# A nanobody on the strands of a maturation protease

Water competes for every polar group on an exposed protein surface, so a binder must cover the nonpolar side chains there without leaving nearby charges and backbone groups short of partners. This is the problem posed by the nickel-type superoxide dismutase maturation protease from Candidatus Terrybacteria, where the site combines aromatic residues on strands with charged loops. All structures and binding outcomes here come from computed models, not from measurement.

Target sequence: MLRRFRVEGHSMEPCFRWGDRVLVERWSFTKRWPREGEVVAVRHPFRRERVLIKRVACVWEDGQCFVIGENPSDSHDSRHFGAVQREDVIGRVWFRY

Starting nanobody (VHH): QVQLVESGGGSVQAGGSLRLSCAASGQISDDDVMGWFRQAPGKEREGVAALIVRYDYAYYADSVKGRFTVSLDNAKNTVYLQMNSLKPEDTALYYCAARRLGGLYGSYAKSYAYWGQGTQVTVSA

The two are predicted to dock like this:
Amino acid sequence: MLRRFRVEGHSMEPCFRWGDRVLVERWSFTKRWPREGEVVAVRHPFRRERVLIKRVACVWEDGQCFVIGENPSDSHDSRHFGAVQREDVIGRVWFRY
Amino acid sequence: QVQLVESGGGSVQAGGSLRLSCAASGQISDDDVMGWFRQAPGKEREGVAALIVRYDYAYYADSVKGRFTVSLDNAKNTVYLQMNSLKPEDTALYYCAARRLGGLYGSYAKSYAYWGQGTQVTVSA
């Protein structure tokens, strides 16, 4: 299944800019957990309606992911809200279009 | 080559505490993840705790959350596992392990490449 998202904010600059459109695929994560280095769409653990685009910095053995924005000066990420649960990882960013 | 040497294991009664140490032969860097694993007789090895050095962020298995604490002493190049409120179910051979943090290098990721010999922890009822 494929999902479209529009990037808002500056947390993934320079890799992704405000207004970029990304295609997120969910099939990889039906077969395996996220891998470190992948760019993912995650549901915010406390603001459940919010979807964030972040990079996976570390994956724990139970599938928890520590996620980090590429722009360290303007990223609200796992340094602030901790690791995200596996079920909160929506999918892998396949490409920007 | 990095060598890891665990110490601090032993026998303790339920409810007691132990602190395991893992001395590294090379400098522990921000690019490392330092993990603690355990293996009880007849069971698969399981992750207990890990420290993402760069972010000073620790993971814990649910079975030890709130009882165990991982920490790093950079001056001594040593990682600790403080184990409190020990239970008989915590009896196992405990291993220290190290790997590189992924993510910072694009899609590049590594499994735990360096392992200690293990230190035995025995918790009696």

Residues are numbered sequentially along each chain, not by an antibody scheme. All substitutions are in the binder. Each candidate is made from, and compared with, the template, meaning the best design so far.

## Where CDR2 and CDR3 meet the strands

The first candidate is A50M+L101E. Ala50 in CDR2 rests against the target's Trp60, and Leu101 in CDR3 against its Cys58. Binding is predicted to be severely impaired, and no credible complex emerges. Methionine may crowd the tryptophan, or glutamate may be costly to bury beside the cysteine.

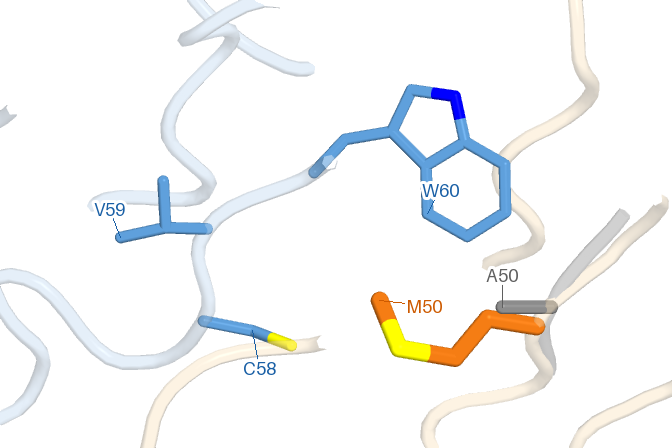
A50M near the target's Cys58, Val59 and Trp60, with the old side chain gray, the new one orange and target residues blue. Each close-up shows one of several predicted models, with close polar atoms joined by dashes; a bond that most other predictions lack is treated as absent in the text.

Y55F+Y57Q alters two CDR2 tyrosines. Tyr55 lies on the target's Phe66, Ile68 and Arg79, while Tyr57 covers its Phe66, Gly82 and Ala83 and hydrogen-bonds to the Ala83 backbone. Following these substitutions, predicted binding falls sharply, with no reliable placement. Losing the ring at 57 is a plausible cause, although the hydroxyl at 55 goes too.

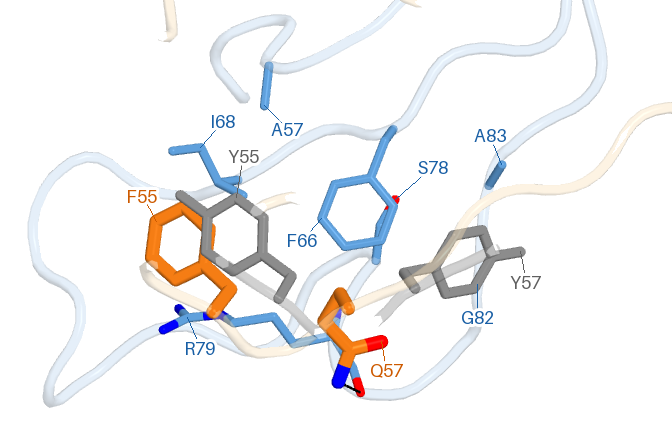
Y55F+Y57Q beside the target's Phe66, Ile68, Arg79 and Ala83.

Y59F+G102P involves both loops. Tyr59 packs against the target's Cys58, Trp60 and Ala83 and hydrogen-bonds to the backbone of its Cys58 and Phe66; the Gly102 backbone bonds to the target's Glu36. Predicted binding goes up, and this candidate becomes the template.

Phe59 gives up the hydrogen bonds but keeps the packing and adds the target's Gln64, while Pro102 leans on Glu36. The backbones of binder Tyr60 and Leu104 now bond to the target's Trp60 and Arg55, respectively. A less polar ring may settle more easily here, and proline may stiffen CDR3, but their shares cannot be separated.

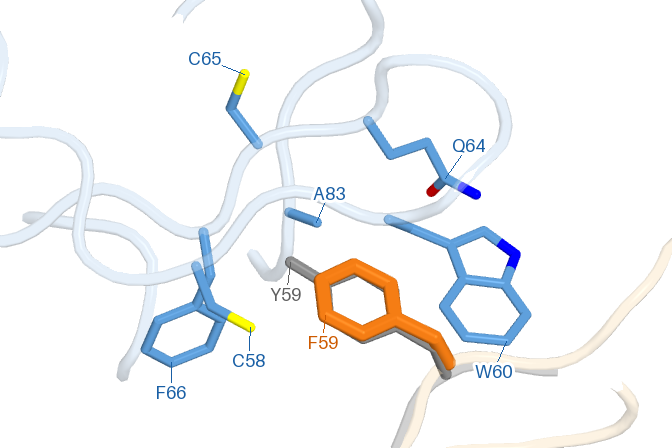
Y59F among the target's Cys58, Trp60, Gln64, Phe66 and Ala83.

I52L+P102G changes Ile52, which sits in CDR2 on the target's Cys58 and Phe66, and removes the proline from beside its Glu36. The variant is predicted to perform worse than the template. Leu52 touches the same partners and Gly102 recovers its hydrogen bond, but the binder shifts. Despite some new contacts, its Leu101 leaves the target's Cys58 and its Leu104 loses the bond to Arg55. A looser loop or the altered branching at 52 could be responsible.

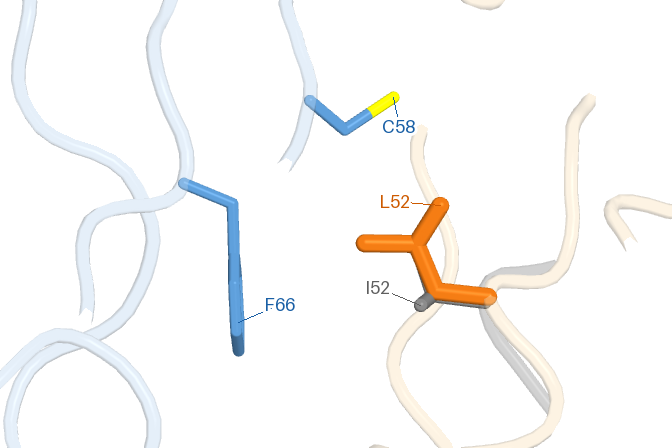
I52L against the target's Cys58 and Phe66.

## CDR1 and the outer reaches of CDR3

In V33L+L104P+A109E, Val33 of CDR1 only grazes the target's Cys58. In CDR3, the Leu104 backbone bonds to the target's Arg55, and Ala109 skims its Glu36. The model favors this variant over the template, so all three substitutions are carried forward.

Leu33 now packs on Cys58, suggesting that its extra length fills a gap. Pro104 and Glu109 make only glancing contact, and the backbone bonds from binder positions 60 and 104 disappear. Leucine offers the most visible explanation, though it is not tested alone.

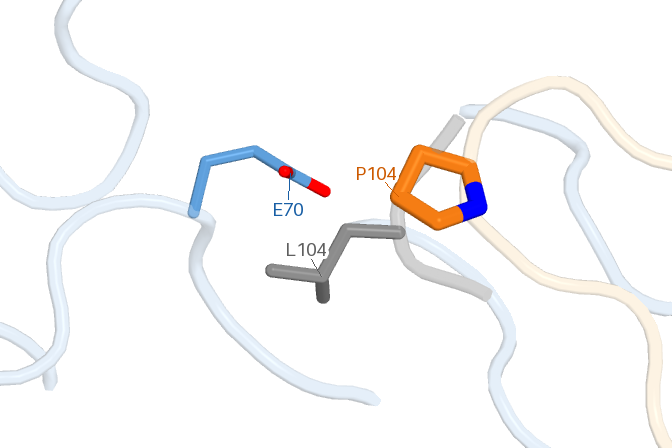
L104P with the target's Glu70.

R99G+P104Y+Y108G is confined to CDR3. Arg99 forms a salt bridge with the target's Glu36, Pro104 brushes its Arg55, and Tyr108 lies on its Arg35 and Glu36. Computed binding is badly impaired. Neither glycine holds a steady contact, Tyr104 hardly reaches Glu36, and the binder moves, displacing its Leu101 and Pro102 from their partners. Binder Arg100 takes over the salt bridge, which apparently cannot compensate for the lost packing.

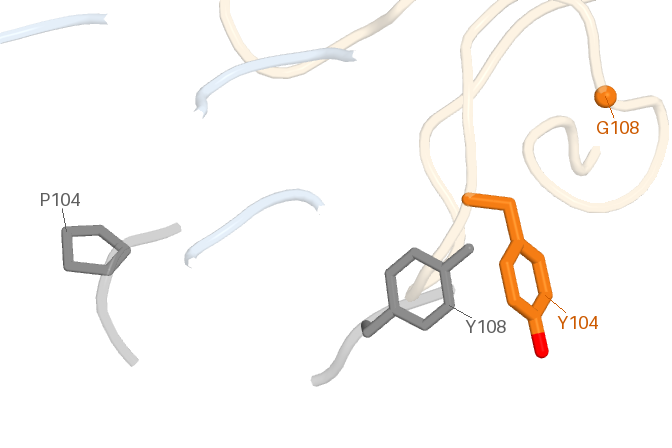
Y108G and P104Y with the old binder laid onto the new pose, where no target residue is close enough to draw.

## The surface around the target's Cys58 and Phe66

L33F+I52M+Y55G replaces Leu33, on the target's Cys58; Ile52, on its Cys58 and Phe66; and Tyr55, on its Phe66, Ile68 and Arg79. After these changes, modelled binding is greatly reduced and no dependable complex forms. Glycine removes a broad contact, while the other replacements may fit poorly around the cysteine.

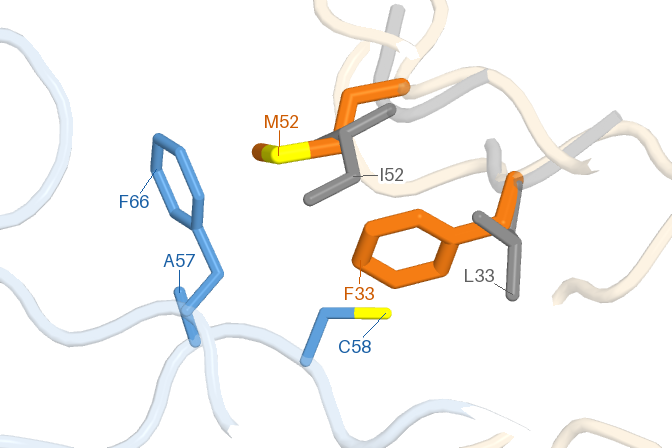
L33F and I52M laid onto the earlier design's pose, near the target's Ala57, Cys58 and Phe66.

I52W+E109Q enlarges the side chain on the target's Cys58 and Phe66 and neutralizes one that scarcely meets its Glu36. Predicted binding is far down on the template, with no convincing pose. Since Glu109 is peripheral, crowding by tryptophan is the likelier explanation.

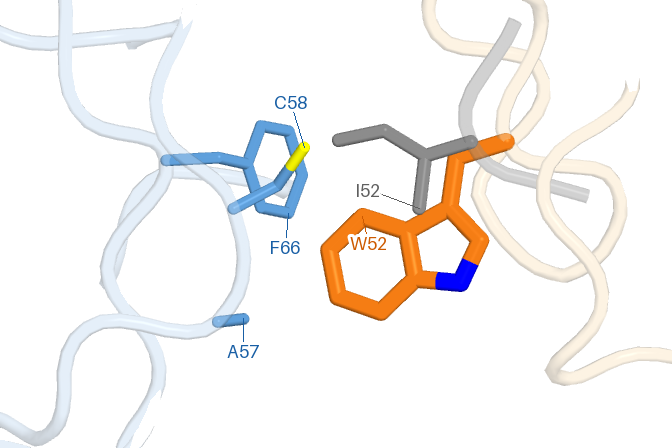
I52W beside the target's Ala57, Cys58 and Phe66.

## Binder position 59 and its neighbors

F59Y+S107N+Y108G returns a hydroxyl to the ring lying on the target's Cys58, Trp60, Gln64 and Ala83. It also changes Ser107, which has no stable partner, and removes Tyr108 from the target's Arg35 and Glu36. This candidate is expected to bind less well than the template.

Tyr59 keeps Trp60 but trades its other partners for the target's Asp62, to which it hydrogen-bonds. Asn107 meets the target's Trp33, Gly108 just reaches its Glu61, and a close approach between the Asp62 residues of the two chains is relieved. These gains seem too small to repay the packing lost at 59 and 108.

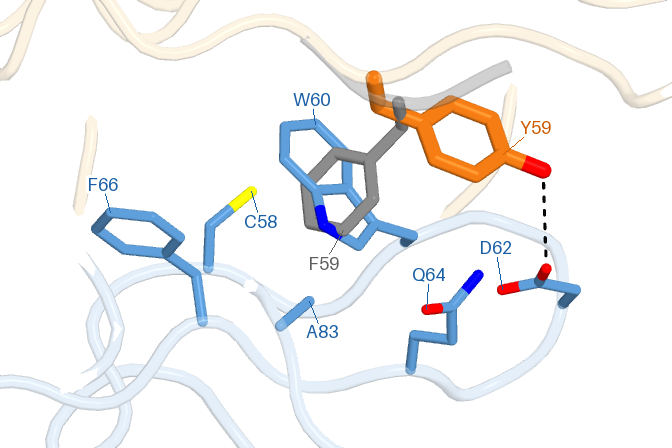
F59Y among the target's Cys58, Trp60, Asp62, Gln64 and Phe66.

Y57L+F59W+P104R changes Tyr57, on the target's Phe66, Gly82 and Ala83; Phe59, beside its Trp60; and Pro104, at the edge of its Arg55. The models rank it far below the template. The binder shifts, with Leu57 meeting the target's Phe66, Ser78 and Arg79, Trp59 meeting its Trp60 and Phe66, and Arg104 only skirting its Glu36. Other contacts form, but binder Leu33 and Leu101 both leave Cys58, and Tyr55 leaves Phe66. The larger ring may be levering the surfaces out of register.

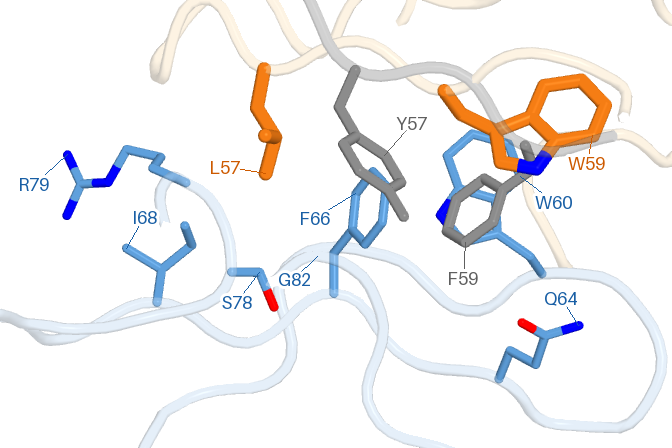
F59W and Y57L near the target's Trp60, Phe66, Ser78 and Arg79.

F59V+Y108W shrinks the side chain on the target's Cys58 and Trp60 and enlarges the one on its Arg35 and Glu36. Predicted binding is heavily impaired, and the binder finds no trustworthy position. Valine is probably too short to span the phenylalanine's partners, though tryptophan may also fit badly.

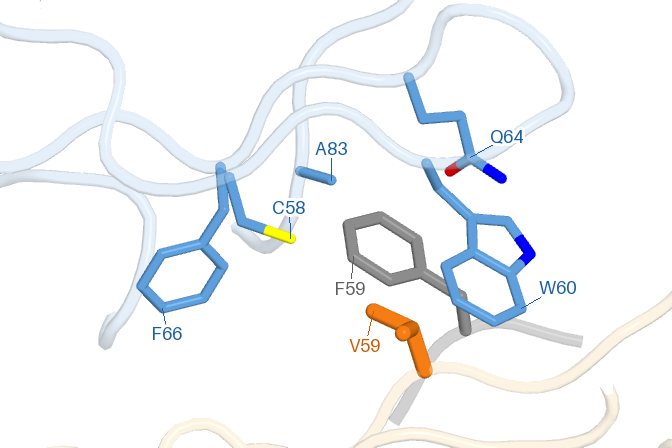
F59V facing the target's Cys58, Trp60, Gln64 and Ala83.

## The CDR2 face and its flanking leucines

A50E+I52Y+F59Y alters Ala50, on the target's Trp60; Ile52, on its Cys58 and Phe66; and Phe59, which touches both Cys58 and Trp60. With these substitutions, computed binding drops steeply and no firm pose results. Added charge and bulk probably overload this closely packed surface.

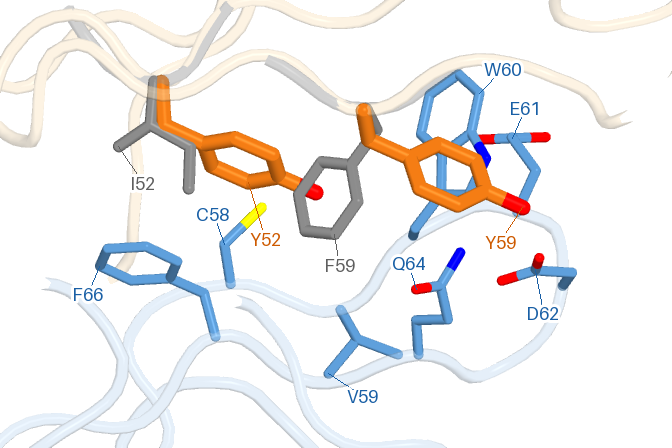
F59Y and I52Y laid onto the earlier design's pose, near the target's Cys58, Trp60 and Phe66.

Y57N+F59N+L101P removes the two rings that cover the target's Phe66, Trp60 and Ala83, along with the leucine on its Cys58. Predicted binding is well down, without a credible complex. Short amides cannot supply the same nonpolar area, and proline may distort CDR3.

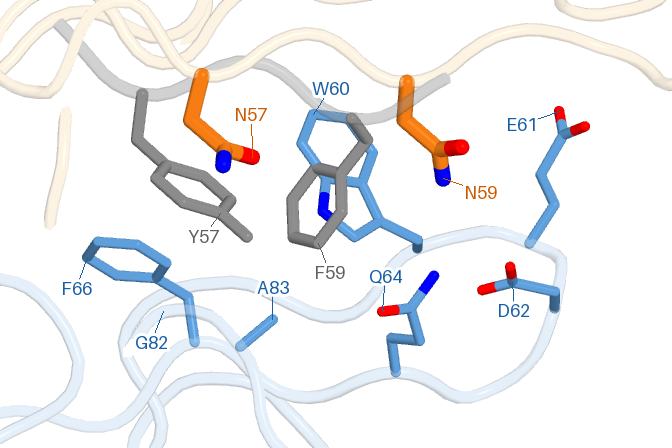
F59N and Y57N near the target's Trp60, Gln64, Phe66 and Ala83.

Y57E+F59D+L101I puts acids in place of those rings and an isomer in place of that leucine. The variant is predicted to perform much worse than the template, and its placement is unresolved. Carboxylates are costly to dehydrate, and the target's nearby Glu61 and Asp62 may repel them.

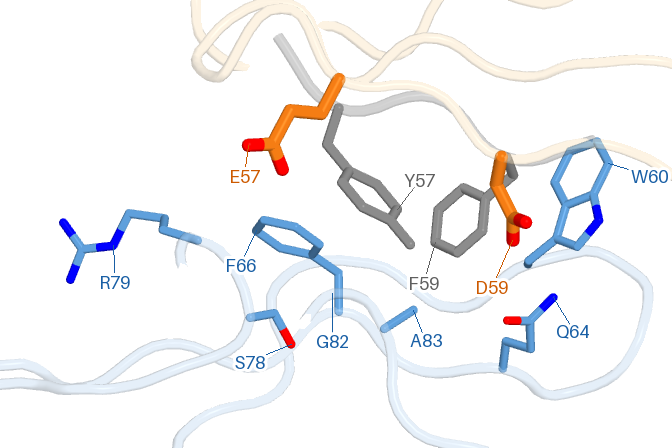
F59D and Y57E laid onto the earlier design's pose, near the target's Trp60, Phe66 and Ala83.

L33E+Y55W changes the leucine on the target's Cys58 and the tyrosine on its Phe66, Ile68 and Arg79. It too ranks far lower in predicted binding, with no reliable pose. Either a charge against the cysteine or an oversized ring could account for this.

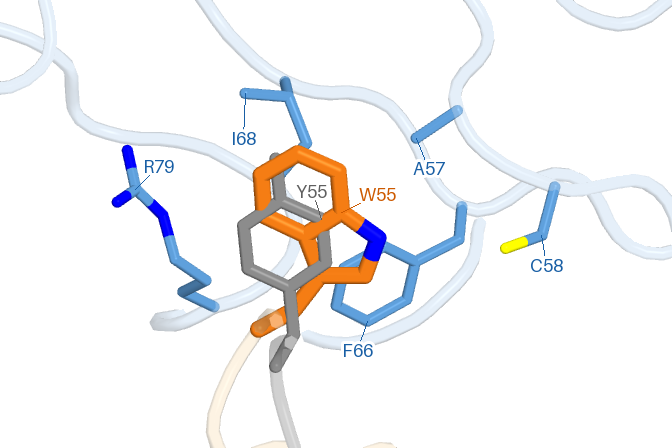
Y55W beside the target's Phe66, Ile68 and Arg79.

Y57F+F59L removes the hydroxyl of Tyr57, a residue that hydrogen-bonds to the target's Ala83 backbone, and the ring that spans its Cys58, Trp60, Gln64 and Ala83. Modelled binding is strongly impaired. Phe57 keeps its packing but loses the bond, and Leu59 reaches only Cys58 and Trp60. Binder Tyr60 gains a backbone bond to Gln64, yet the result suggests that staying hydrophobic is not enough.

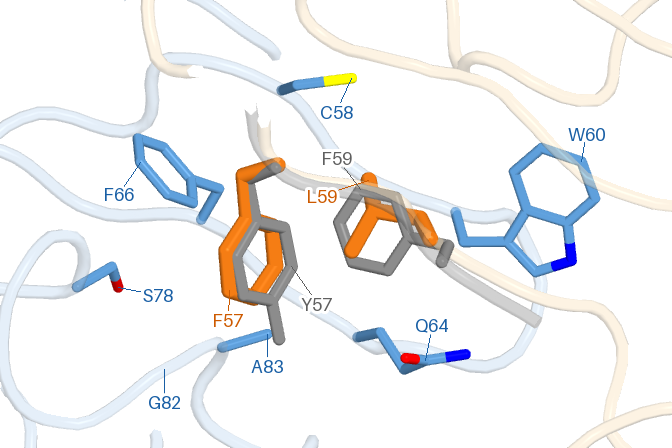
F59L and Y57F near the target's Cys58, Trp60, Gln64, Phe66 and Ala83.

L33V+F59Y restores two starting residues, replacing the leucine on the target's Cys58 and the phenylalanine across its Cys58, Trp60, Gln64 and Ala83. Following this reversion, predicted binding is greatly reduced. Val33 has no lasting contact, while Tyr59 keeps the packing, adds the target's Phe66 and regains its backbone hydrogen bonds. A gap at 33 may contribute, but the contacts do not explain so large a fall.

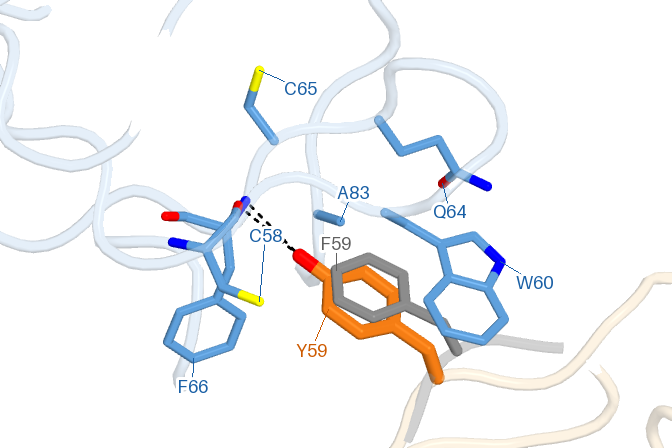
F59Y among the target's Cys58, Trp60, Gln64, Phe66 and Ala83.

## The assembled interface

The best design carries V33L+Y59F+G102P+L104P+A109E. It is predicted to bind better than the starting nanobody, and its interface is modelled with moderate confidence.

Final sequence: QVQLVESGGGSVQAGGSLRLSCAASGQISDDDLMGWFRQAPGKEREGVAALIVRYDYAFYADSVKGRFTVSLDNAKNTVYLQMNSLKPEDTALYYCAARRLPGPYGSYEKSYAYWGQGTQVTVSA

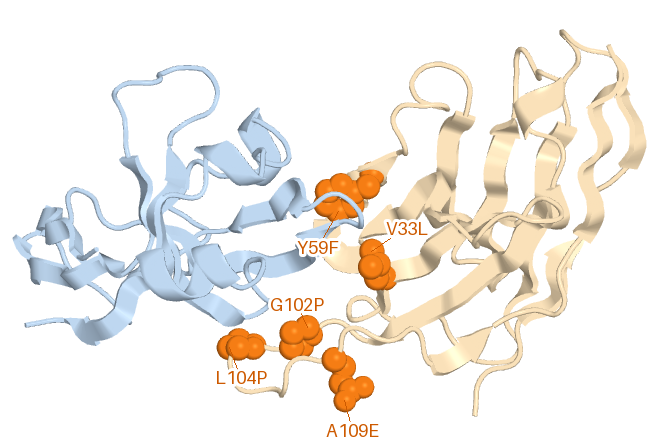
The whole final complex, with the target pale blue, the binder pale orange and side chains that differ from the start as orange spheres.

The predictions favor close nonpolar coverage of the target's Cys58, Trp60 and Phe66. In the binder, this means leucines at 33 and 101, a small alanine at 50, isoleucine at 52 and phenylalanine at 59. Tyr55 extends the coverage to the target's Ile68 and Arg79, and Tyr57 combines packing with a hydrogen bond to its Ala83 backbone. At the charged edge, binder Arg99 pairs with the target's Glu36, Pro102 rests against that glutamate, and Tyr108 covers it together with Arg35.

The models disfavor candidates that put acids on the nonpolar patch, enlarge positions 50 or 52, or remove the rings at 55, 57, 59 or 108. Because substitutions always come in combination, these preferences are inferences about individual positions. Taken together, they suggest that this site rewards well-fitted packing more than additional hydrogen bonds.